The target was an arsenate reductase family protein from an unclassified Helicobacter.

Target sequence: MQETLSIYGIKNCNTMKKAFDFLESKGVPFVFIDYKKIPPSKEFLKEVLKDVSIDILLNKKGTTYKTLDSKPSTQEEILEFLCQKPSAIKRPLVKYQGRFYIESLENILQGP

Starting design: GEEEEEERELLRLARRELYRYLREQYGLREGDEENLRARVVRREFSPSKNRYIFEFEFRFNGKPREFEIIYFVRRRRQ

Predicted complex (target, then binder):
Amino acid sequence: MQETLSIYGIKNCNTMKKAFDFLESKGVPFVFIDYKKIPPSKEFLKEVLKDVSIDILLNKKGTTYKTLDSKPSTQEEILEFLCQKPSAIKRPLVKYQGRFYIESLENILQGP
Amino acid sequence: GEEEEEERELLRLARRELYRYLREQYGLREGDEENLRARVVRREFSPSKNRYIFEFEFRFNGKPREFEIIYFVRRRRQ
């Protein structure tokens, strides 16, 4: 059986709703993984970093990051922060065919 | 019936996806799923959206966790 597309994020989010609606419109089966139910580990995020730069993965424009009194600066500090506050992970994170992406689903489904 | 068989098959697939995700995320080895007691606590089919939702409750590192899988199934039928 082929590997199913996995999409990661927070369920109550307009960005995630749009992603679900897009996948539905294309008839693409997927698995949604809710960070609030299964928080990411540092090990998971390090695997993501093999494909997605840390500057993209950390959502600096969201309120979770902007409201910090002291912002994480090193990679380890950022990963620890994202594990504790996964709402600050840029959404949606997609795993497809063995690779992680943070980009439009349209581009991901079209391939290279 | 056929609907119950489809649900059972998709539930097996959903459980397998849970174990795959946990293996990748937390470093569980193949076979460690025997020690993972995931109980399905919700199963829902939406005919208008052609999707199943399965929700699992399980314990991981001594803490209760929940996992939700949404399978969007393609109608094959005729």
């Amino acid at each position: 059986m082929q590997e199913t597309l996995s999409i990661y994020g927070i369920k109550n989010c307009n960005t995630m709703k749009k992603a679900f609606d897009f996948l539905e419109s294309k008839g693409v089966p997927f698995v949604f993984i809710d960070y609030k139910k299964i928080p990411p580990s540092k090990e998971f995020l390090k695997e993501v970093l093999k494909d997605v730069s840390i500057d993209i993965l950390l959502n600096k424009k969201g309120t979770t990051y902007k409201t910090l009194d002291s912002k994480p600066s090193t990679q380890e500090e950022i990963l620890e922060f994202l594990c504790q506050k996964p709402s600050a992970i840029k959404r949606p994170l997609v795993k497809y065919q063995g690779r992680f992406y943070i980009e439009s689903l349209e581009n991901i489904l079209q391939g290279p | 019936g056929e609907e119950e068989e489809e649900e059972r098959e998709l539930l097996r697939l959903a459980r397998r996806e849970l174990y795959r995700y946990l293996r990748e995320q937390y470093g569980l080895r193949e076979g460690d799923e025997e020690n993972l007691r995931a109980r399905v606590v919700r199963r829902e089919f939406s005919p208008s959206k052609n999707r199943y939702i399965f929700e699992f409750e399980f314990r991981f590192n001594g803490k209760p966790r929940e996992f939700e899988i949404i399978y969007f199934v393609r109608r094959r039928r005729q």

This 78-residue minibinder, built from helices and strands, had no reliable placement on the target. Structures were computed, not measured, as was each change's effect on binding. Every mutant was compared with its parent, the best design at that point. Residues belong to the binder unless marked as the target's.

## Mutant 1

Leu18Trp changed the first helix, Glu55Gln the second strand and Phe72Asn the third strand, all without known contacts. The mutant was predicted to bind worse and was dropped. It also lacked a dependable pose, leaving the decline unexplained.

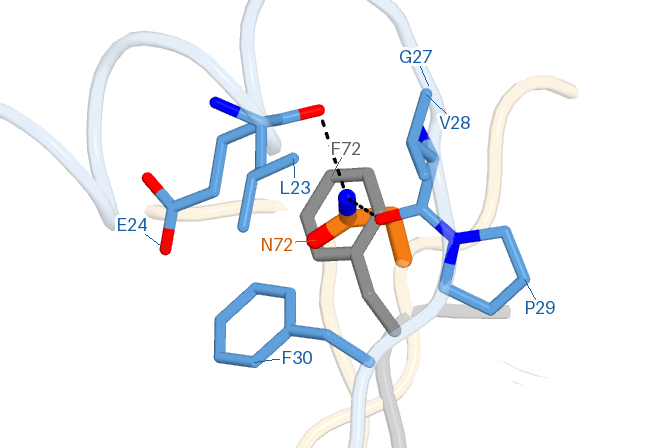
Phe72Asn with target Glu24, Val28 and Phe30, showing the old side chain in gray, the new in orange and target residues in blue. Each close-up shows one of several predicted models, with close polar atoms joined by dashes; some don't hold up in repeat predictions, and the text doesn't count them.

## Mutant 2

Gln25Phe in the first helix accompanied Arg65Tyr and Ile70Val in the third strand, again with no contacts to go on. Predicted affinity increased, and this became the parent.

A defined pose emerged. Phe25 lay against target Phe44 and Glu47, with a backbone hydrogen bond to target Ser41, while Tyr65 met target Ile38 and Pro39. Val70 touched target Phe30, and their backbones hydrogen-bonded as paired strands do. The new rings plausibly suited the largely nonpolar surface, though this mutant could not apportion credit.

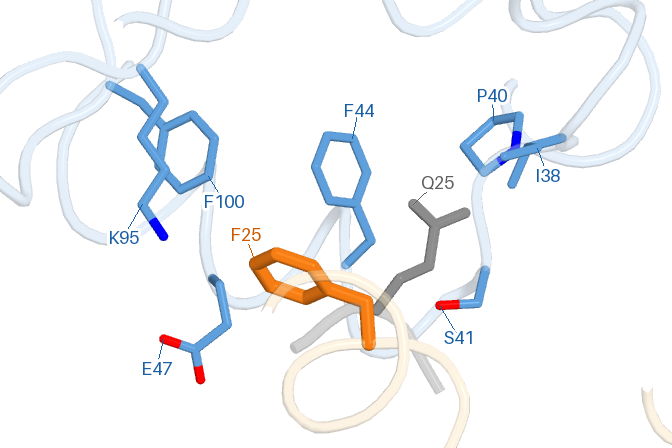
Gln25Phe with target Ser41, Phe44 and Glu47.

## Mutant 3

Lys49Arg and Arg74Leu, both in loops, joined Tyr65Phe. Lys49 had formed a salt bridge with target Glu24, Tyr65 had touched target Ile38 and Pro39, and Arg74 had no consistent partner. The mutant underperformed badly in silico and was discarded. It could no longer be placed reliably, so the responsible edit was unclear.

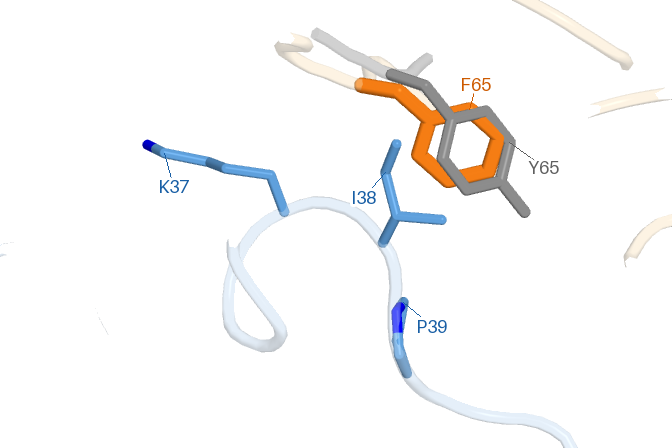
Tyr65Phe with target Lys37, Ile38 and Pro39.

## Mutant 4

Tyr21Phe and Tyr26Phe in the first helix came with Phe72Trp. Tyr21 had touched target Tyr8, Ile33, Ile38 and Phe44; Tyr26, target Ile38 and the Pro39 backbone; and Phe72, target Glu24, Gly27, Val28 and Phe30. The mutant was predicted to bind more tightly, and all three edits were kept.

Phe21 retained target Ile33 and Ile38, while Phe26 lost steady contact. Trp72 left target Phe30 but hydrogen-bonded to the backbone of target Val28, and Glu17 gained a hydrogen bond to target Thr4. These bonds may have outweighed the lost contacts.

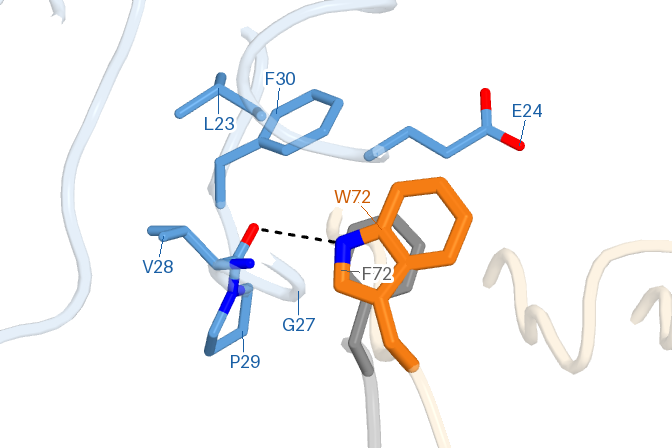
Phe72Trp with target Glu24, Gly27, Val28 and Phe30.

## Mutant 5

Arg16Thr, Glu17Thr and Trp72His replaced residues touching target Met1, Thr4 and the patch around Val28, respectively. Predicted affinity decreased sharply, and the parent stayed. No trustworthy pose remained. Smaller side chains might have failed to reach those partners.

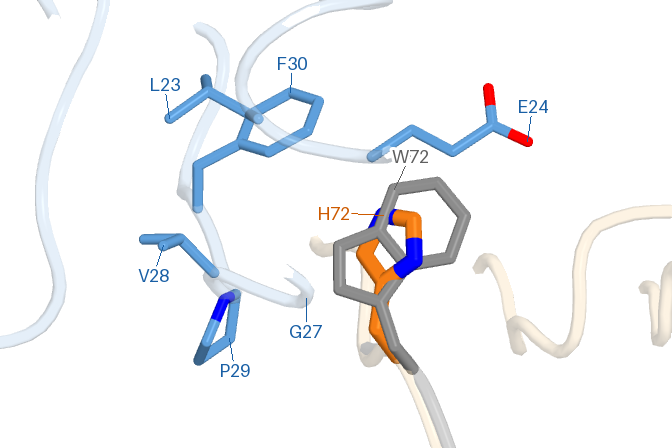
Trp72His laid onto the parent's pose, with target Glu24, Gly27 and Val28.

## Mutant 6

Val70Ile alone restored the starting residue opposite target Phe30. The mutant was predicted to bind far more weakly, so Val70 stayed.

Ile70 kept both the backbone bond and the packing, although Glu68 stopped resting against target Phe32. The extra methyl group perhaps disturbed the fit between strands, but the contacts hardly explained so large a loss.

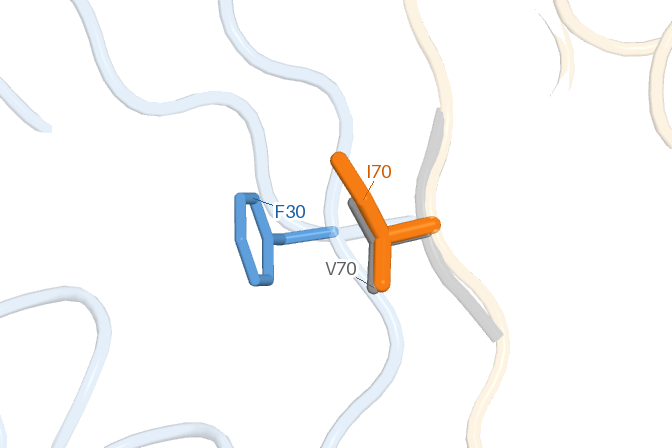
Val70Ile with target Phe30.

## Mutant 7

Phe21Tyr and Phe25His altered the rings covering target Ile33, Ile38 and Phe44. Glu68Phe replaced a residue salt-bridged to target Lys11 and backbone-paired with target Phe32. The combination was predicted to bind much worse and was rejected.

Its placement became uncertain. Losing the salt bridge or adding polarity at a hydrophobic patch could have contributed, though an earlier parent had held its pose with Tyr21.

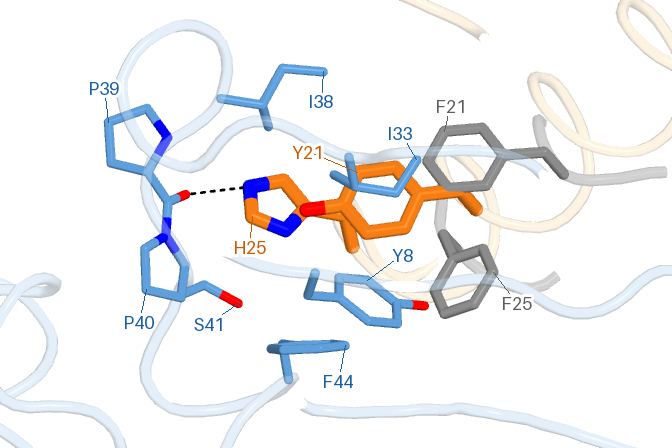
Phe21Tyr and Phe25His with target Tyr8, Ile33, Ile38 and Phe44.

## Mutant 8

Arg20Met changed a first-helix residue that only grazed target Met1 and Glu3. It underperformed in silico and was not kept. Met20 found no lasting partner, and packing shifted at Phe21, Phe67 and Glu68. A positive charge near target Glu3 may have helped even without close contact.

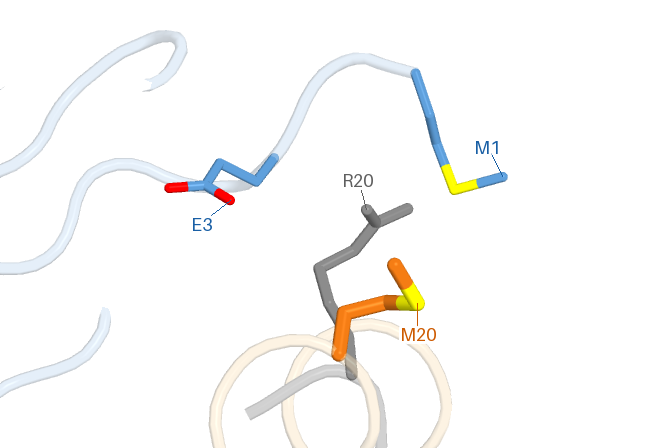
Arg20Met with target Met1 and Glu3.

## Mutant 9

Arg16Leu came with Glu66Val and Phe67Val in the third strand. Arg16 had touched target Met1, Glu66 target Lys37, and Phe67 target Val31 and Ile33. Predicted affinity fell steeply, and the parent stood.

Leu16 disengaged, Val66 made only glancing contact, and Val67 met target Ile38, which Phe21 no longer reached. Poorer coverage of the target's hydrophobic strand was one likely cost.

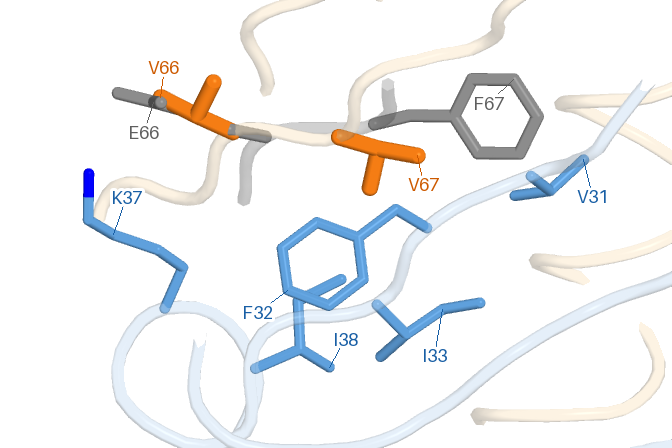
Phe67Val and Glu66Val with target Val31, Ile33, Lys37 and Ile38.

## Mutant 10

Glu17Phe, Arg20Lys and Glu68Gln changed, respectively, the hydrogen-bond partner of target Thr4, a loose neighbor of target Glu3 and the salt-bridge partner of target Lys11. The mutant was predicted to bind far worse and was set aside.

Phe17 leaned on target Val31, Lys20 had no steady contact, and Gln68 lost both the salt bridge and the backbone bond to target Phe32. New packing apparently could not replace those polar links.

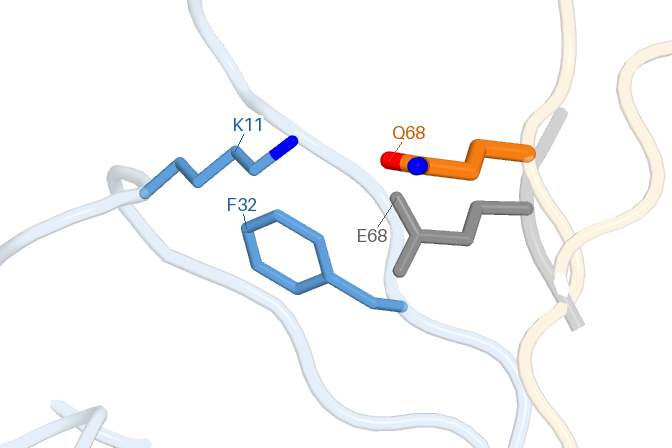
Glu68Gln with target Lys11 and Phe32.

## Mutant 11

Arg42Glu reversed a positive charge in the first strand near target Lys11, also positive. Predicted affinity decreased greatly, so Arg42 was retained.

Simple electrostatics would have suggested a gain, yet the pose became unreliable. Arg42 might have balanced acidic binder residues such as Glu68, but the contacts did not establish a cause.

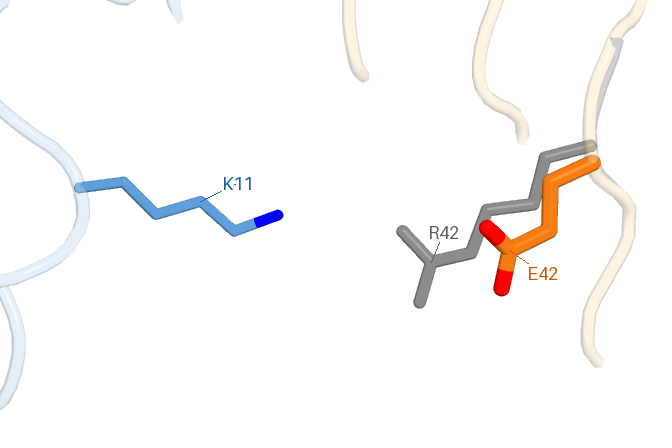
Arg42Glu with target Lys11.

## Mutant 12

Glu55Tyr replaced a second-strand acid that brushed target Lys11. The mutant was predicted to bind more weakly and was dropped. Tyr55 made no consistent contact, and Arg42 was no longer close to target Lys11. The acid may have helped offset these clustered positive charges.

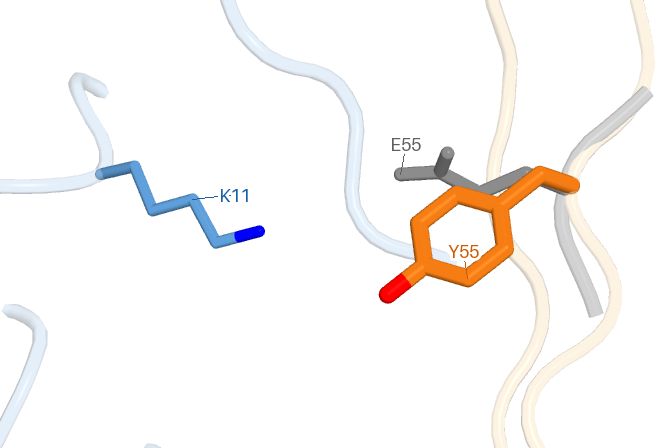
Glu55Tyr with target Lys11.

## Mutant 13

Ile69Val shortened a third-strand side chain resting on target Val31. It outperformed the parent in silico and was carried forward. Val69 kept the same partner, so the contacts left the gain unexplained, although a slightly smaller residue might have fitted more easily.

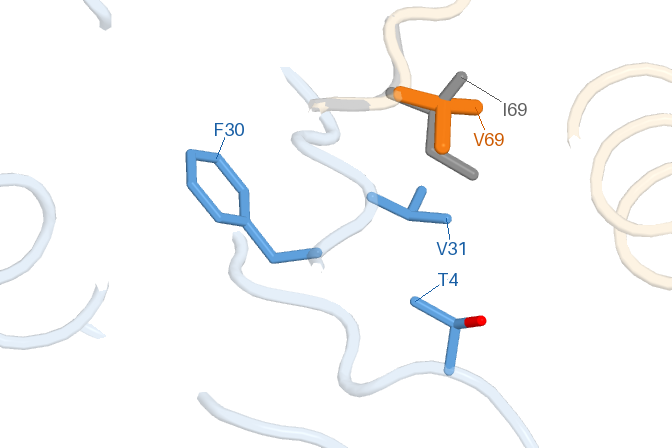
Ile69Val with target Thr4, Phe30 and Val31.

## Mutant 14

Leu13Arg and Glu17Asp in the first helix accompanied Trp72Phe. Leu13 had no regular partner, Glu17 had hydrogen-bonded to target Thr4, and Trp72 to the backbone of target Val28. The mutant was predicted to bind better and became the parent.

Arg13 and Asp17 both hydrogen-bonded to target Thr4. Phe72 gave up tryptophan's hydrogen bond but regained target Phe30. Fuller engagement of the threonine plausibly helped, though no edit was tested alone.

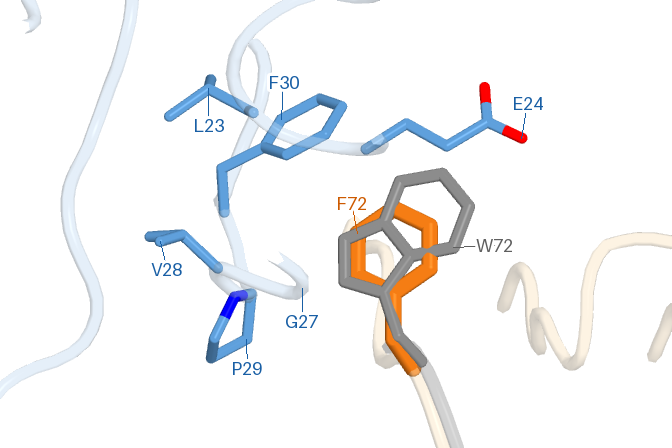
Trp72Phe with target Glu24, Gly27, Val28 and Phe30.

## Mutant 15

Gly27Lys in a loop and Phe60Leu in the second strand changed residues without steady target contacts, while Phe67Leu replaced the ring on target Val31 and Ile33. Predicted affinity was essentially unchanged, and the parent was kept.

Lys27 formed a salt bridge with target Glu47, and Leu67 touched target Val31 and Ile38. Leucine seemed an adequate hydrophobic substitute, unless gains and losses canceled.

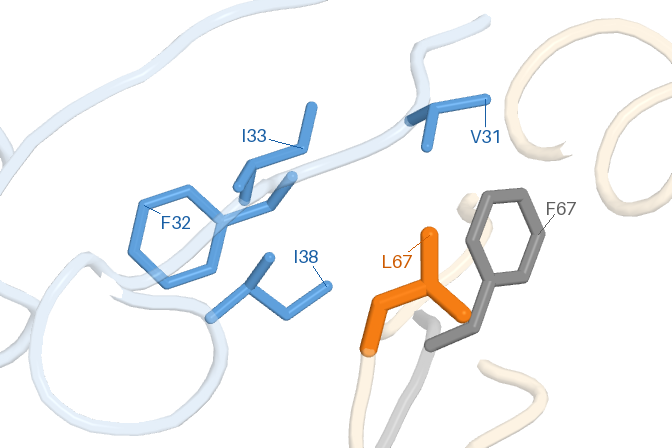
Phe67Leu with target Val31, Ile33 and Ile38.

## Mutant 16

Glu66Ile, Glu68Arg and Val69Ala altered the third-strand partners of target Lys37, Lys11 and Val31, respectively. The mutant underperformed by a wide margin in silico and was discarded.

Ile66 kept its contact. Arg68 still paired with the backbone of target Phe32 but put positive charge beside target Lys11, and Ala69 scarcely reached the target. Repulsion and lost packing were both plausible causes.

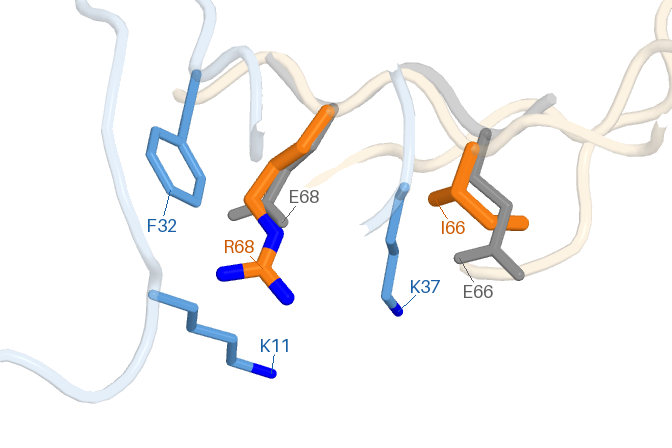
Glu68Arg and Glu66Ile with target Lys11, Phe32 and Lys37.

## Mutant 17

Arg20Asn came with Glu34Arg in the second helix and Arg59Glu in the second strand. Only Arg20 had a steady partner, target Glu3. The mutant was predicted to bind much more weakly and was rejected.

None of the new residues engaged the target steadily. Losing Arg20 probably contributed, as in mutant 8, though the charge reversals could also have affected the binder's fold.

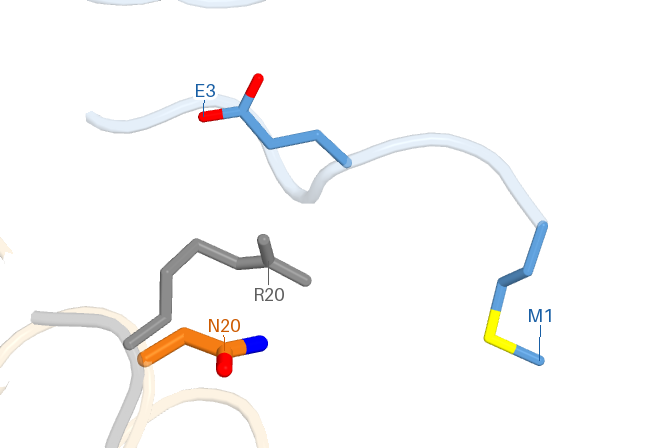
Arg20Asn with target Met1 and Glu3.

## The final design

Mutant 14 was the best overall and was predicted to bind far better than the start. It carried Leu13Arg, Glu17Asp, Tyr21Phe, Gln25Phe, Tyr26Phe, Arg65Tyr, Ile69Val and Ile70Val, and its interface was modelled with confidence.

Final sequence: GEEEEEERELLRRARRDLYRFLREFFGLREGDEENLRARVVRREFSPSKNRYIFEFEFRFNGKPYEFEVVYFVRRRRQ

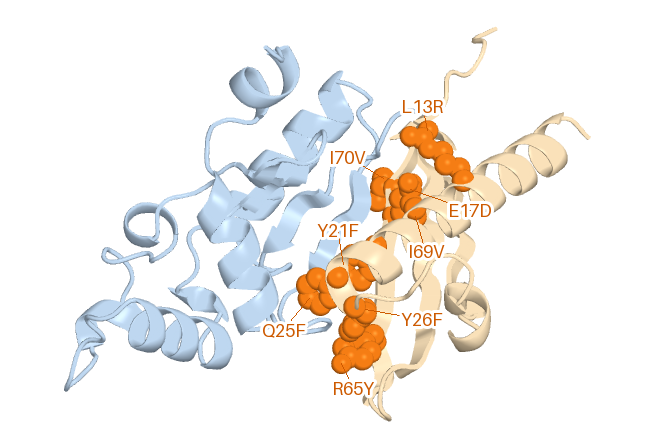
The final complex, with the target pale blue, the binder pale orange and side chains differing from the start as orange spheres.

The predictions favored a binder strand paired with the target's, through backbone bonds from Glu68 to target Phe32 and from Val70 to target Phe30. Along it, they preferred a sizable hydrophobic residue at 67, an acid at 68 facing target Lys11, valine at 69 and 70, and phenylalanine or tryptophan at 72. Aromatic residues at 21, 25 and 65 covered the patch formed by target Ile33, Ile38 and Phe44. At the edges, Arg13 and Asp17 hydrogen-bonded to target Thr4, Arg20 met target Glu3, and Lys49 met target Glu24.

Single-edit predictions argued against isoleucine at 69 and especially 70, methionine at 20, glutamate at 42 and tyrosine at 55. Less certainly, combined edits argued against removing the acid at 68, shrinking 67 to valine or 69 to alanine, and placing smaller polar residues at 25 or 72.